Residue replacements in a nanobody modelled against Ir-CPI

An exposed aspartate, set between a proline and a second aspartate, lay at the centre of the site on Ir-CPI, a Kunitz-type anticoagulant protein from the tick Ixodes ricinus. All structures and binding changes described here were predicted by computation, and none was checked by measurement.

Target sequence: ANHKGRGRPAKCKLPPDDGPCRARIPSYYFDRKTKTCKEFMYGGCEGNENNFENITTCQEECRAKKV

Starting nanobody sequence: QVQLVESGGGLVQPGGSLRLSCAASGFTFSSSTVIRLGWFRQAPGQGLEAVAAIRSYDDSIYYADSVKGRFTISRDNSKNTLYLQMNSLRAEDTAVYYCAANVYDDSGGGQLYDYWGQGTLVTVSS

Co-folded model of the target and the binder:
């Protein structure tokens, strides 16, 4: 069944976190204020689940606005 | 306007202790925009290494394996200051130590910032 108003997964409410490692891995996070996905450079360790390899996955999982 | 200023470095013998401080101005550590506060170090000719960090949104603490059990990170929000207690110091701990803050500023549509201090030198030598 289709449930109108199903909320975003909890991971999409986390802040972006590039962690303490120093790699520069292009990644995406969901920005709650704009409701869009944005790029950041992930450090490679100790991040959180608001972290996606590509923008499409971020947009689909976090129900982002189309840009 | 954002500044991080480290202090407490110096020369110490192996096995000794030092306490580093990092005073912040232009923002407060208790702000909801702060993601992580941490210490990094760079030995001569080496890259930056993360030493210890506090994740502000869940208070979890990270330590590099090389310092676990010897170093303790802490903060005092009333003084807007981050600390690194370094015990049982070894020659390989010699480095410039940097305080860093990772901030997510949502006032202009969301942006991650890294703020860094100028560093404080720690030398561990006989």
């Amino acid at each position: 069944a289709n449930h109108k108003g199903r909320g975003r997964p909890a991971k999409c409410k986390l802040p972006p976190d590039d962690g303490p490692c120093r790699a520069r891995i292009p990644s995406y996070y969901f920005d709650r204020k704009t409701k869009t996905c944005k790029e950041f450079m992930y450090g490679g360790c100790e991040g959180n689940e608001n972290n996606f390899e590509n923008i499409t996955t971020c947009q689909e999982e976090c129900r982002a606005k189309k840009v | 306007q954002v500044q991080l200023v480290e202090s407490g470095g110096g020369l110490v013998q192996p096995g000794g202790s030092l306490r580093l401080s990092c005073a912040a101005s232009g923002f407060t550590f208790s702000s909801s925009t702060v993601i992580r506060l941490g210490w990094f170090r760079q030995a001569p000719g080496q890259g930056l290494e993360a030493v210890a960090a506090i994740r502000s949104y869940d208070d979890s603490i990270y330590y590099a394996d090389s310092v676990k059990g010897r170093f303790t990170i802490s903060r005092d929000n009333s003084k807007n200051t981050l600390y690194l207690q370094m015990n049982s110091l070894r020659a390989e701990d010699t480095a410039v130590y940097y305080c860093a803050a990772n901030v997510y500023d949502d006032s202009g549509g969301g942006q991650l910032y890294d703020y860094w201090g100028q560093g404080t030198l720690v030398t561990v030598s006989s």

Residues were numbered sequentially along each chain, without an antibody scheme. The central aspartate was target D17, in a loop running from L14 through P20. In the starting model, binder I35 and R36 in CDR1 and R55 and Y57 in CDR2 gathered around it. The binder's CDR3 reached across target P16 to the strand residues Y29, D31, K38 and F40, while its framework lay against target P20 and R22. This sequence was the first working design.

Round 1. The R36->K variant, in CDR1, was predicted to lose affinity. The binder's arginine had formed salt bridges with target D17 and D18 and a hydrogen bond to the backbone of G19. With lysine, the complex could not be placed reliably. Lysine kept the charge, so the loss suggested a need for the reach and broad hydrogen-bonding edge of arginine. R36 stayed.

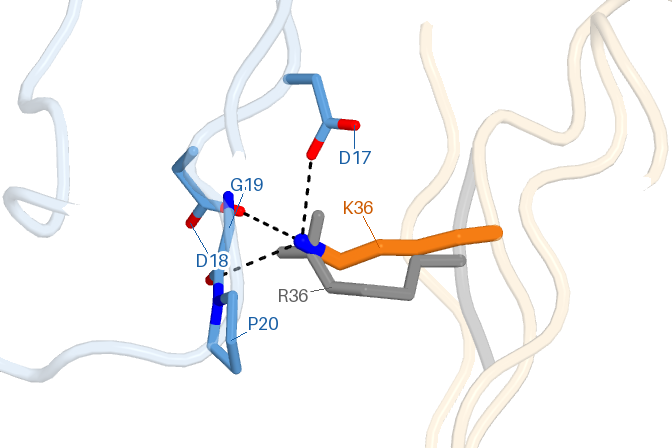
R36->K beside target D17, D18, G19 and P20, with the old side chain gray, the new one orange and target residues blue. Here and below, any dashes link polar atoms that lie close in one sampled model; the description keeps to bonds found in a majority of the models.

Round 2. For I35->R/R55->K, the predicted binding outlook was strongly negative. Binder I35 had rested against target P15 and D17, while binder R55 had paired with D17 and hydrogen bonded to the backbone of target E46 and G47. The variant gave no dependable binding geometry, and this round could not divide the damage between the replacements. Both were dropped.

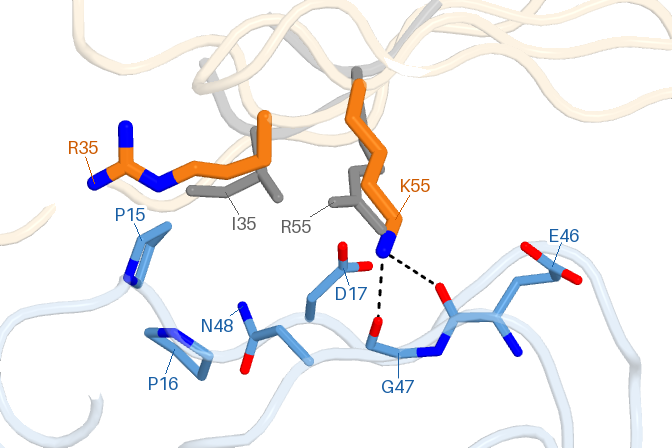
I35->R/R55->K with target P15, P16, D17, E46, G47 and N48.

Round 3. R55->S in CDR2 had a roughly neutral influence on predicted binding. Serine only grazed target D17, giving up the salt bridge and the backbone hydrogen bonds. Elsewhere, binder Y57 gained packing against target N48, and binder Y104 moved its hydrogen bond from target D31 to Y29. The arginine seemed less essential than its contacts implied, but the working design was left unchanged.

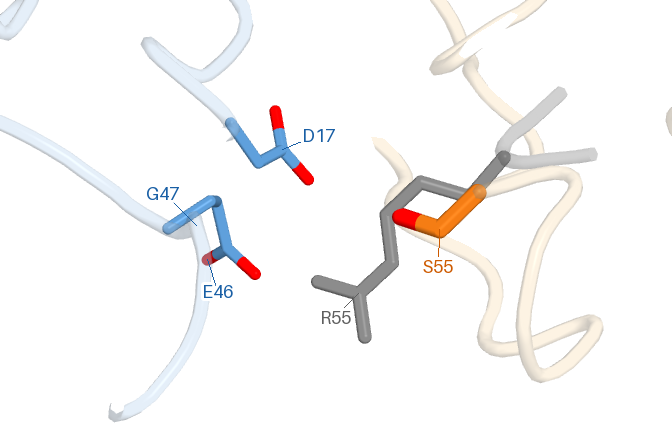
R55->S with target D17, E46 and G47.

Round 4. The Q111->G variant, in CDR3, was predicted to gain a little affinity. Glutamine and glycine each made only glancing contact with target Y29, so the contacts did not explain the gain. Glycine may have let the loop settle more easily. G111 entered the working design.

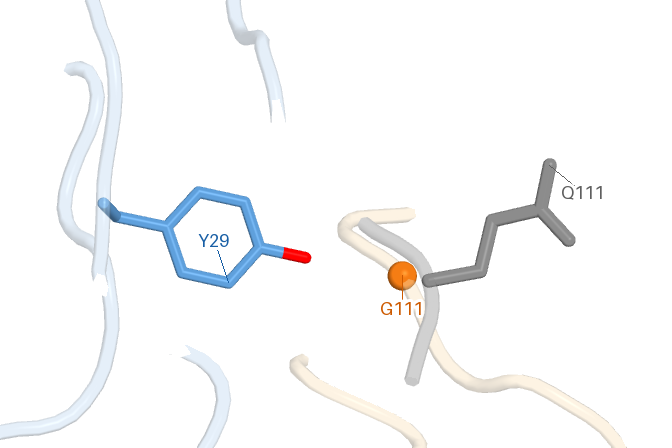
Q111->G near target Y29.

Round 5. For L37->M/N102->Y, the computed outlook was likely neutral. Binder position 37, in CDR1, made no lasting target contact with either side chain. In CDR3, tyrosine lay against target D18, which asparagine had hardly reached. Binder R36 gained a salt bridge to D18 but lost a hydrogen bond to the backbone of target E46, and packing on target P16 passed from binder Y104 to I35. Neither replacement was kept.

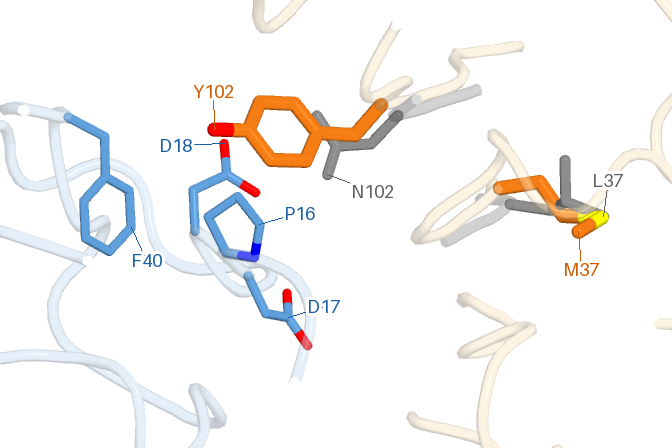
L37->M/N102->Y with target P16, D17, D18 and F40.

Round 6. N102->Y alone had little influence on modelled binding. The ring again met target D18, and binder R36 gained a salt bridge to D18 while losing the one to target D17. The new packing may have been offset by this exchange. The working design retained N102.

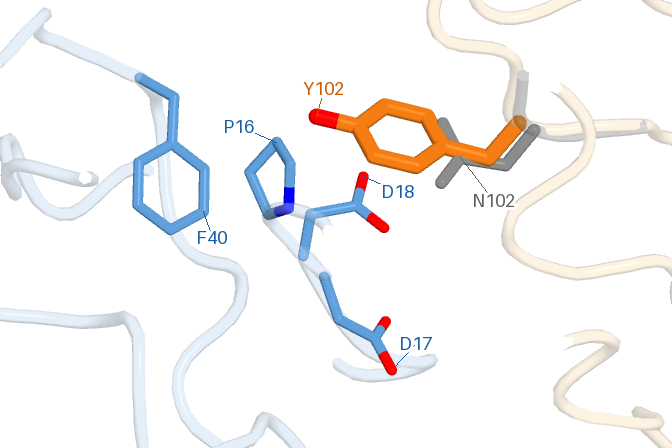
N102->Y with target P16, D17, D18 and F40.

Round 7. The I35->R variant was predicted to lose much of its affinity. Isoleucine had fitted against target P15 and D17, and with arginine no trustworthy complex emerged. A positive charge near an aspartate can look attractive, but this spot seemed to suit a compact nonpolar group against the proline ring. This replacement alone could also have accounted for the loss in round 2. I35 stayed.

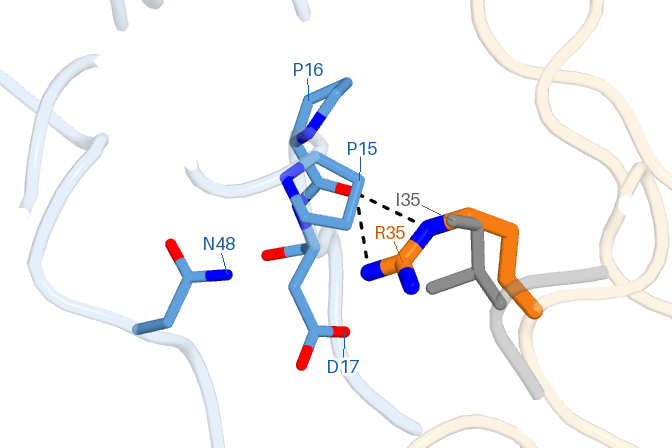
I35->R with target P15, P16, D17 and N48.

Round 8. For N102->L/G111->F, the computed outlook was strongly negative. Binder N102 had only brushed target D18, as binder G111 had target Y29, yet the variant could not be positioned with confidence. Such faint contacts did not explain the loss. The added hydrophobic groups might have altered the shape of CDR3, though neither could be singled out. Both were discarded.

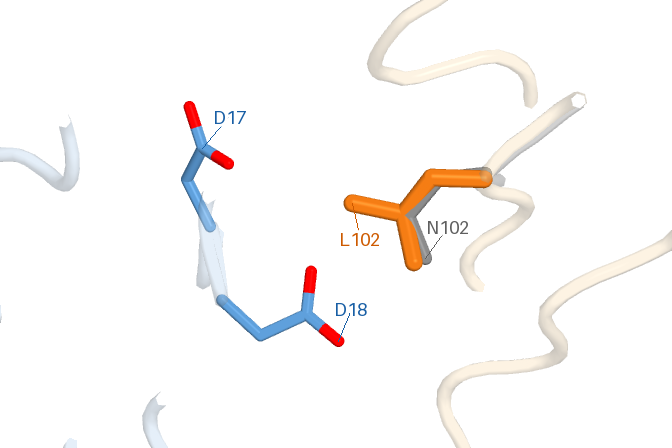
N102->L with target D17 and D18.

Round 9. D114->Y in CDR3 favored predicted binding. The binder's aspartate had sat close to target D18, putting negative charges side by side. Tyrosine packed against D18 instead. The gain probably came from relieving repulsion, adding contact surface, or both. Y114 joined G111 in the working design.

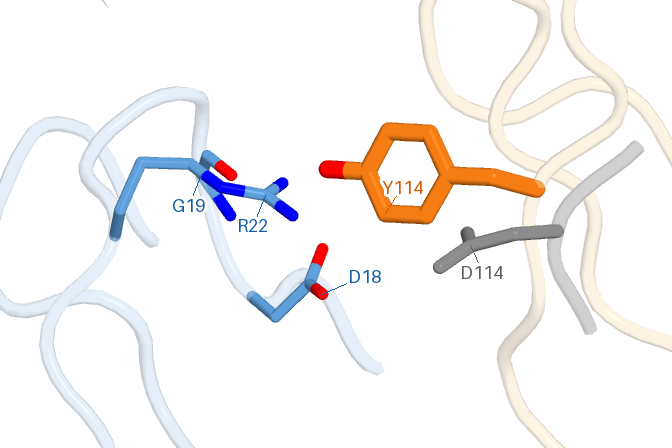
D114->Y with target D18, G19 and R22.

Round 10. The R55->H variant was expected to lose affinity. Histidine exchanged the salt bridge to target D17 for a hydrogen bond, kept the backbone bond to target E46 and leaned on that residue, while binder R36 lost its own bond there. Binder L112 also left target F40. Since serine had been tolerated earlier, lost charge alone was a poor explanation, and the rigid ring may have disturbed its neighbours. R55 stayed.

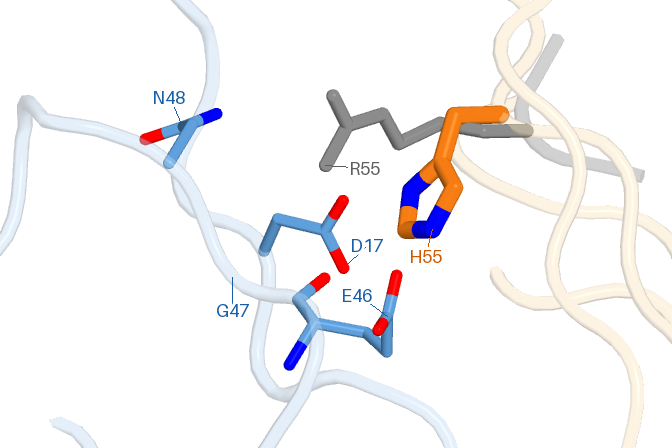
R55->H with target D17, E46, G47 and N48.

Round 11. For Y62->H in CDR2, the predicted outlook was likely negative. Tyrosine had covered target P20 and E46, whereas histidine only skimmed E46. Binder framework residue A50 lost its contact with P20 as well. Aromatic faces pack well against proline, and the smaller, more polar ring apparently could not fill that role. The replacement was dropped.

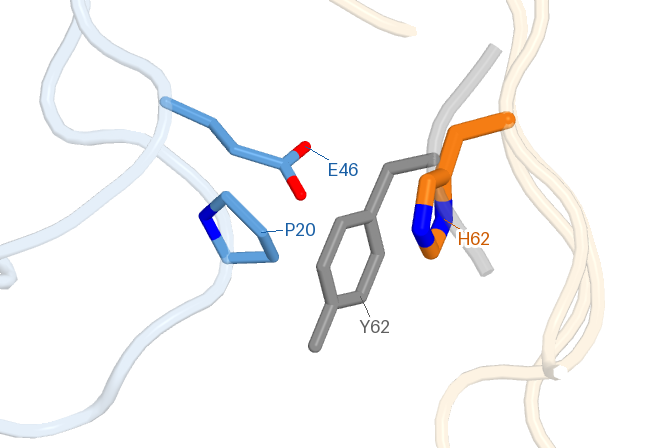
Y62->H with target P20 and E46.

Round 12. D106->Y in CDR3 had a neutral influence on computed binding. Aspartate had rested on target K33, close to the like charge of target D31. Tyrosine removed that pairing and made a backbone hydrogen bond to K33, while binder G109 and G110 gained backbone bonds to target K38 and Y29. These contacts did not explain the absence of a gain, and D106 was retained.

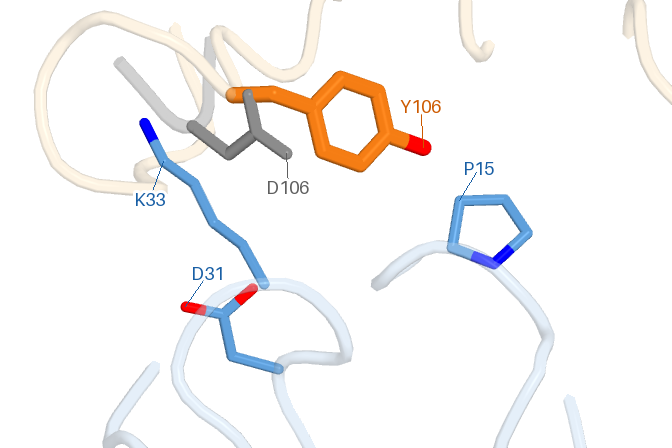
D106->Y with target P15, D31 and K33.

Round 13. The Y57->H variant, in CDR2, was predicted to lose affinity. Tyrosine had lain against target P15 and D17 and hydrogen bonded to D17 and N48. Histidine held no consistent contact, and binder R36 and R55 both lost their bonds to the backbone of target E46. The shorter side chain probably could not span the distance that the phenol had covered. Y57 stayed.

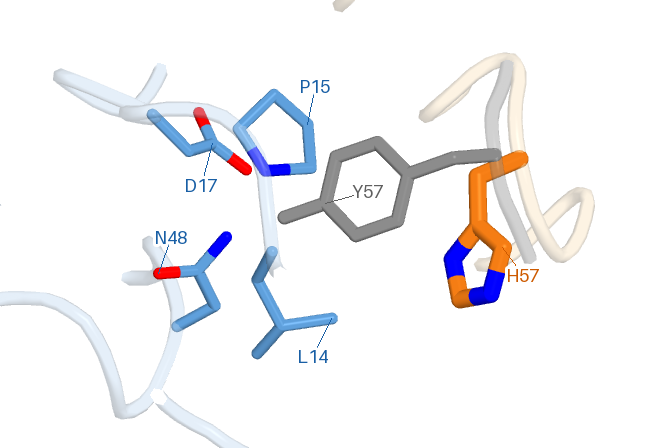
Y57->H with target L14, P15, D17 and N48.

Round 14. For Y62->T, the modelled outlook was strongly negative. Threonine kept none of the tyrosine's packing on target P20 and E46. Binder A50 again came away from P20, and binder R36 and R55 lost their hydrogen bonds to the E46 backbone. Together with round 11, this suggested that the penalty grew as the side chain at position 62 shrank. Y62 was retained.

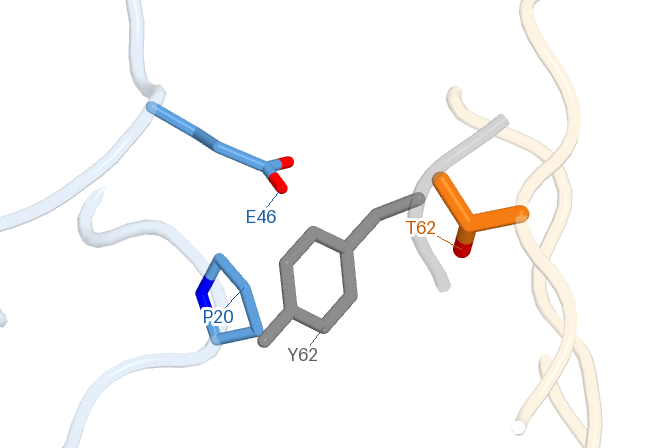
Y62->T with target P20 and E46.

Round 15. L112->Y in CDR3 strongly disfavored predicted binding. Leucine had nestled among target P16, D18 and F40, where the loop met a strand. The tyrosine variant had no reliable placement on the target. Its longer, rigid, polar-tipped side chain may have been too much for a space that leucine already filled. L112 stayed.

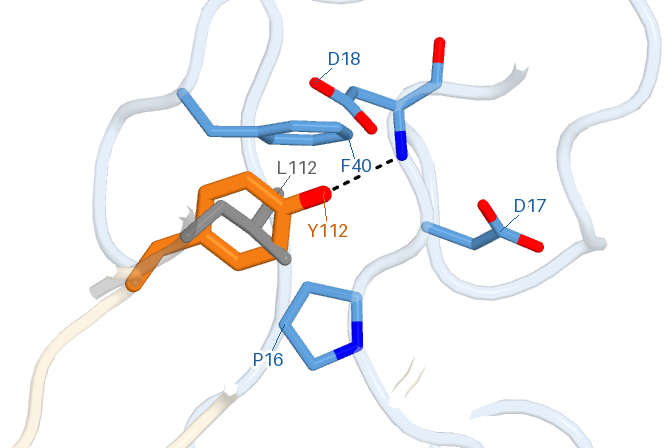
L112->Y with target P16, D17, D18 and F40.

Round 16. The N102->Y/G111->L variant was predicted to gain affinity. Where asparagine had scarcely met target D18, tyrosine now lay across both D17 and D18. Binder position 111 had no persistent target contact before or after. Binder I35 and Y57 extended their packing to target P16 and L14, respectively, although binder R55 lost its bonds to the target backbone. This round alone could not assign the gain to either replacement, and both entered the working design alongside Y114.

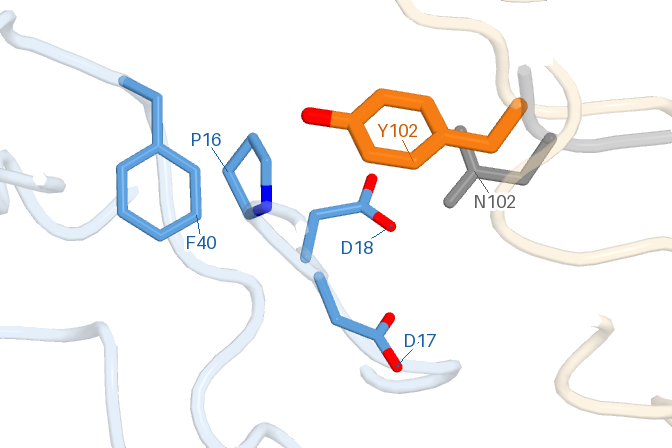
N102->Y with target P16, D17, D18 and F40.

Round 17. For I35->W/G109->E, the predicted outlook was strongly negative. Binder I35 had covered target P15, P16 and D17, and the backbone of binder G109, in CDR3, had hydrogen bonded to target K38. No credible bound arrangement remained. Tryptophan may have crowded the prolines, or glutamate may have prevented a backbone shape open to glycine, but the effects were not separated. Both were dropped.

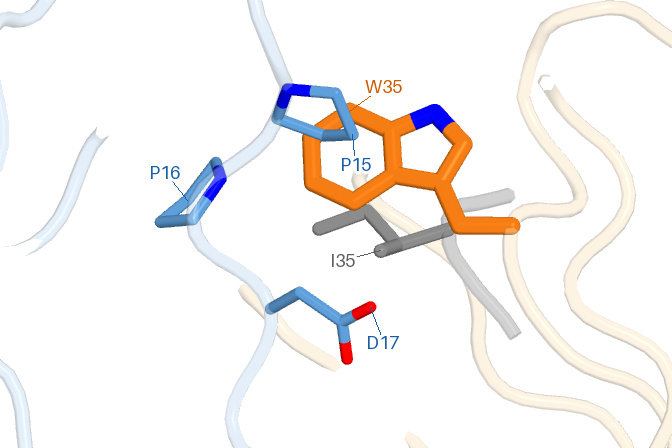
I35->W with target P15, P16 and D17.

Round 18. L37->M/Y102->F had a neutral influence on modelled binding. Binder position 37 again made no steady contribution to the contacts. Phenylalanine kept the packing on target D18 and gave up that on D17, which suggested that the ring mattered more than its hydroxyl. The working design kept L37 and Y102.

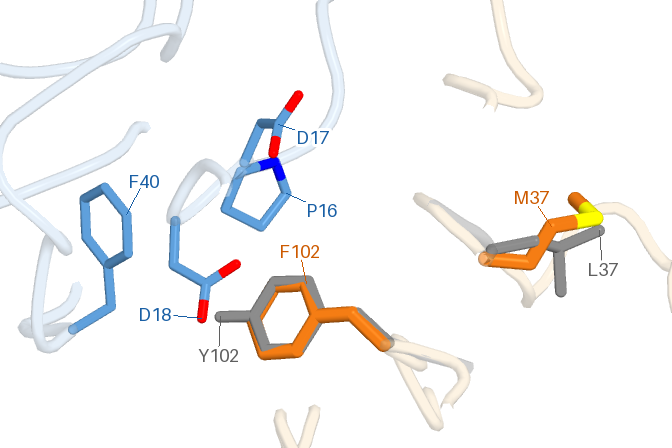
L37->M/Y102->F with target P16, D17, D18 and F40.

Round 19. The Y102->N variant was predicted to lose a great deal of affinity. Packing across target D17 and D18 dwindled to a light touch on D18. Binder I35 left target P16 and binder F40 left target R22, though binder R55 regained its bonds to the target backbone. This reversal isolated the ring as important beside L111 and Y114, although it had been neutral in round 6. Which of those residues made the difference was unresolved. Y102 stayed.

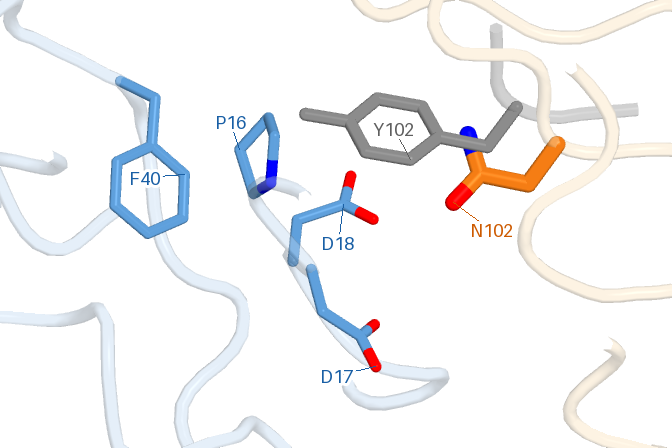
Y102->N with target P16, D17, D18 and F40.

The best design was the one from round 16, carrying N102->Y/Q111->L/D114->Y relative to the start. Its predicted binding was far better than that of the starting nanobody, and its interface was modelled with moderate confidence.

Final sequence: QVQLVESGGGLVQPGGSLRLSCAASGFTFSSSTVIRLGWFRQAPGQGLEAVAAIRSYDDSIYYADSVKGRFTISRDNSKNTLYLQMNSLRAEDTAVYYCAAYVYDDSGGGLLYYYWGQGTLVTVSS

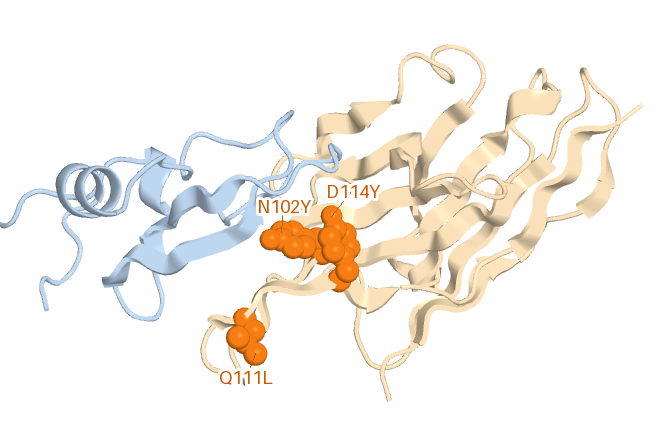
The whole final complex, with the target pale blue, the binder pale orange and side chains that differ from the start as orange spheres.

The predictions favored a binder that surrounded target D17 and D18 with arginine and aromatic rings while covering the neighbouring prolines. On the binder, that meant arginine at 36 for the salt bridges, tyrosine at 57 to reach target D17 and N48, and tyrosine at 114 against target D18. With L111 and Y114 present, it also meant tyrosine or phenylalanine at 102. The flanks suited isoleucine at 35 over target P15 and P16, tyrosine at 62 over target P20 and E46, and leucine at 112 between target P16 and F40.

There was more latitude at binder positions 37 and 106, and at 55, which accepted serine but not histidine. The predictions argued against an acid facing target D18, lysine at 36, arginine at 35, tyrosine at 112 and smaller side chains at 57 or 62. They also favored revisiting a neutral CDR3 replacement once other residues in that loop had changed.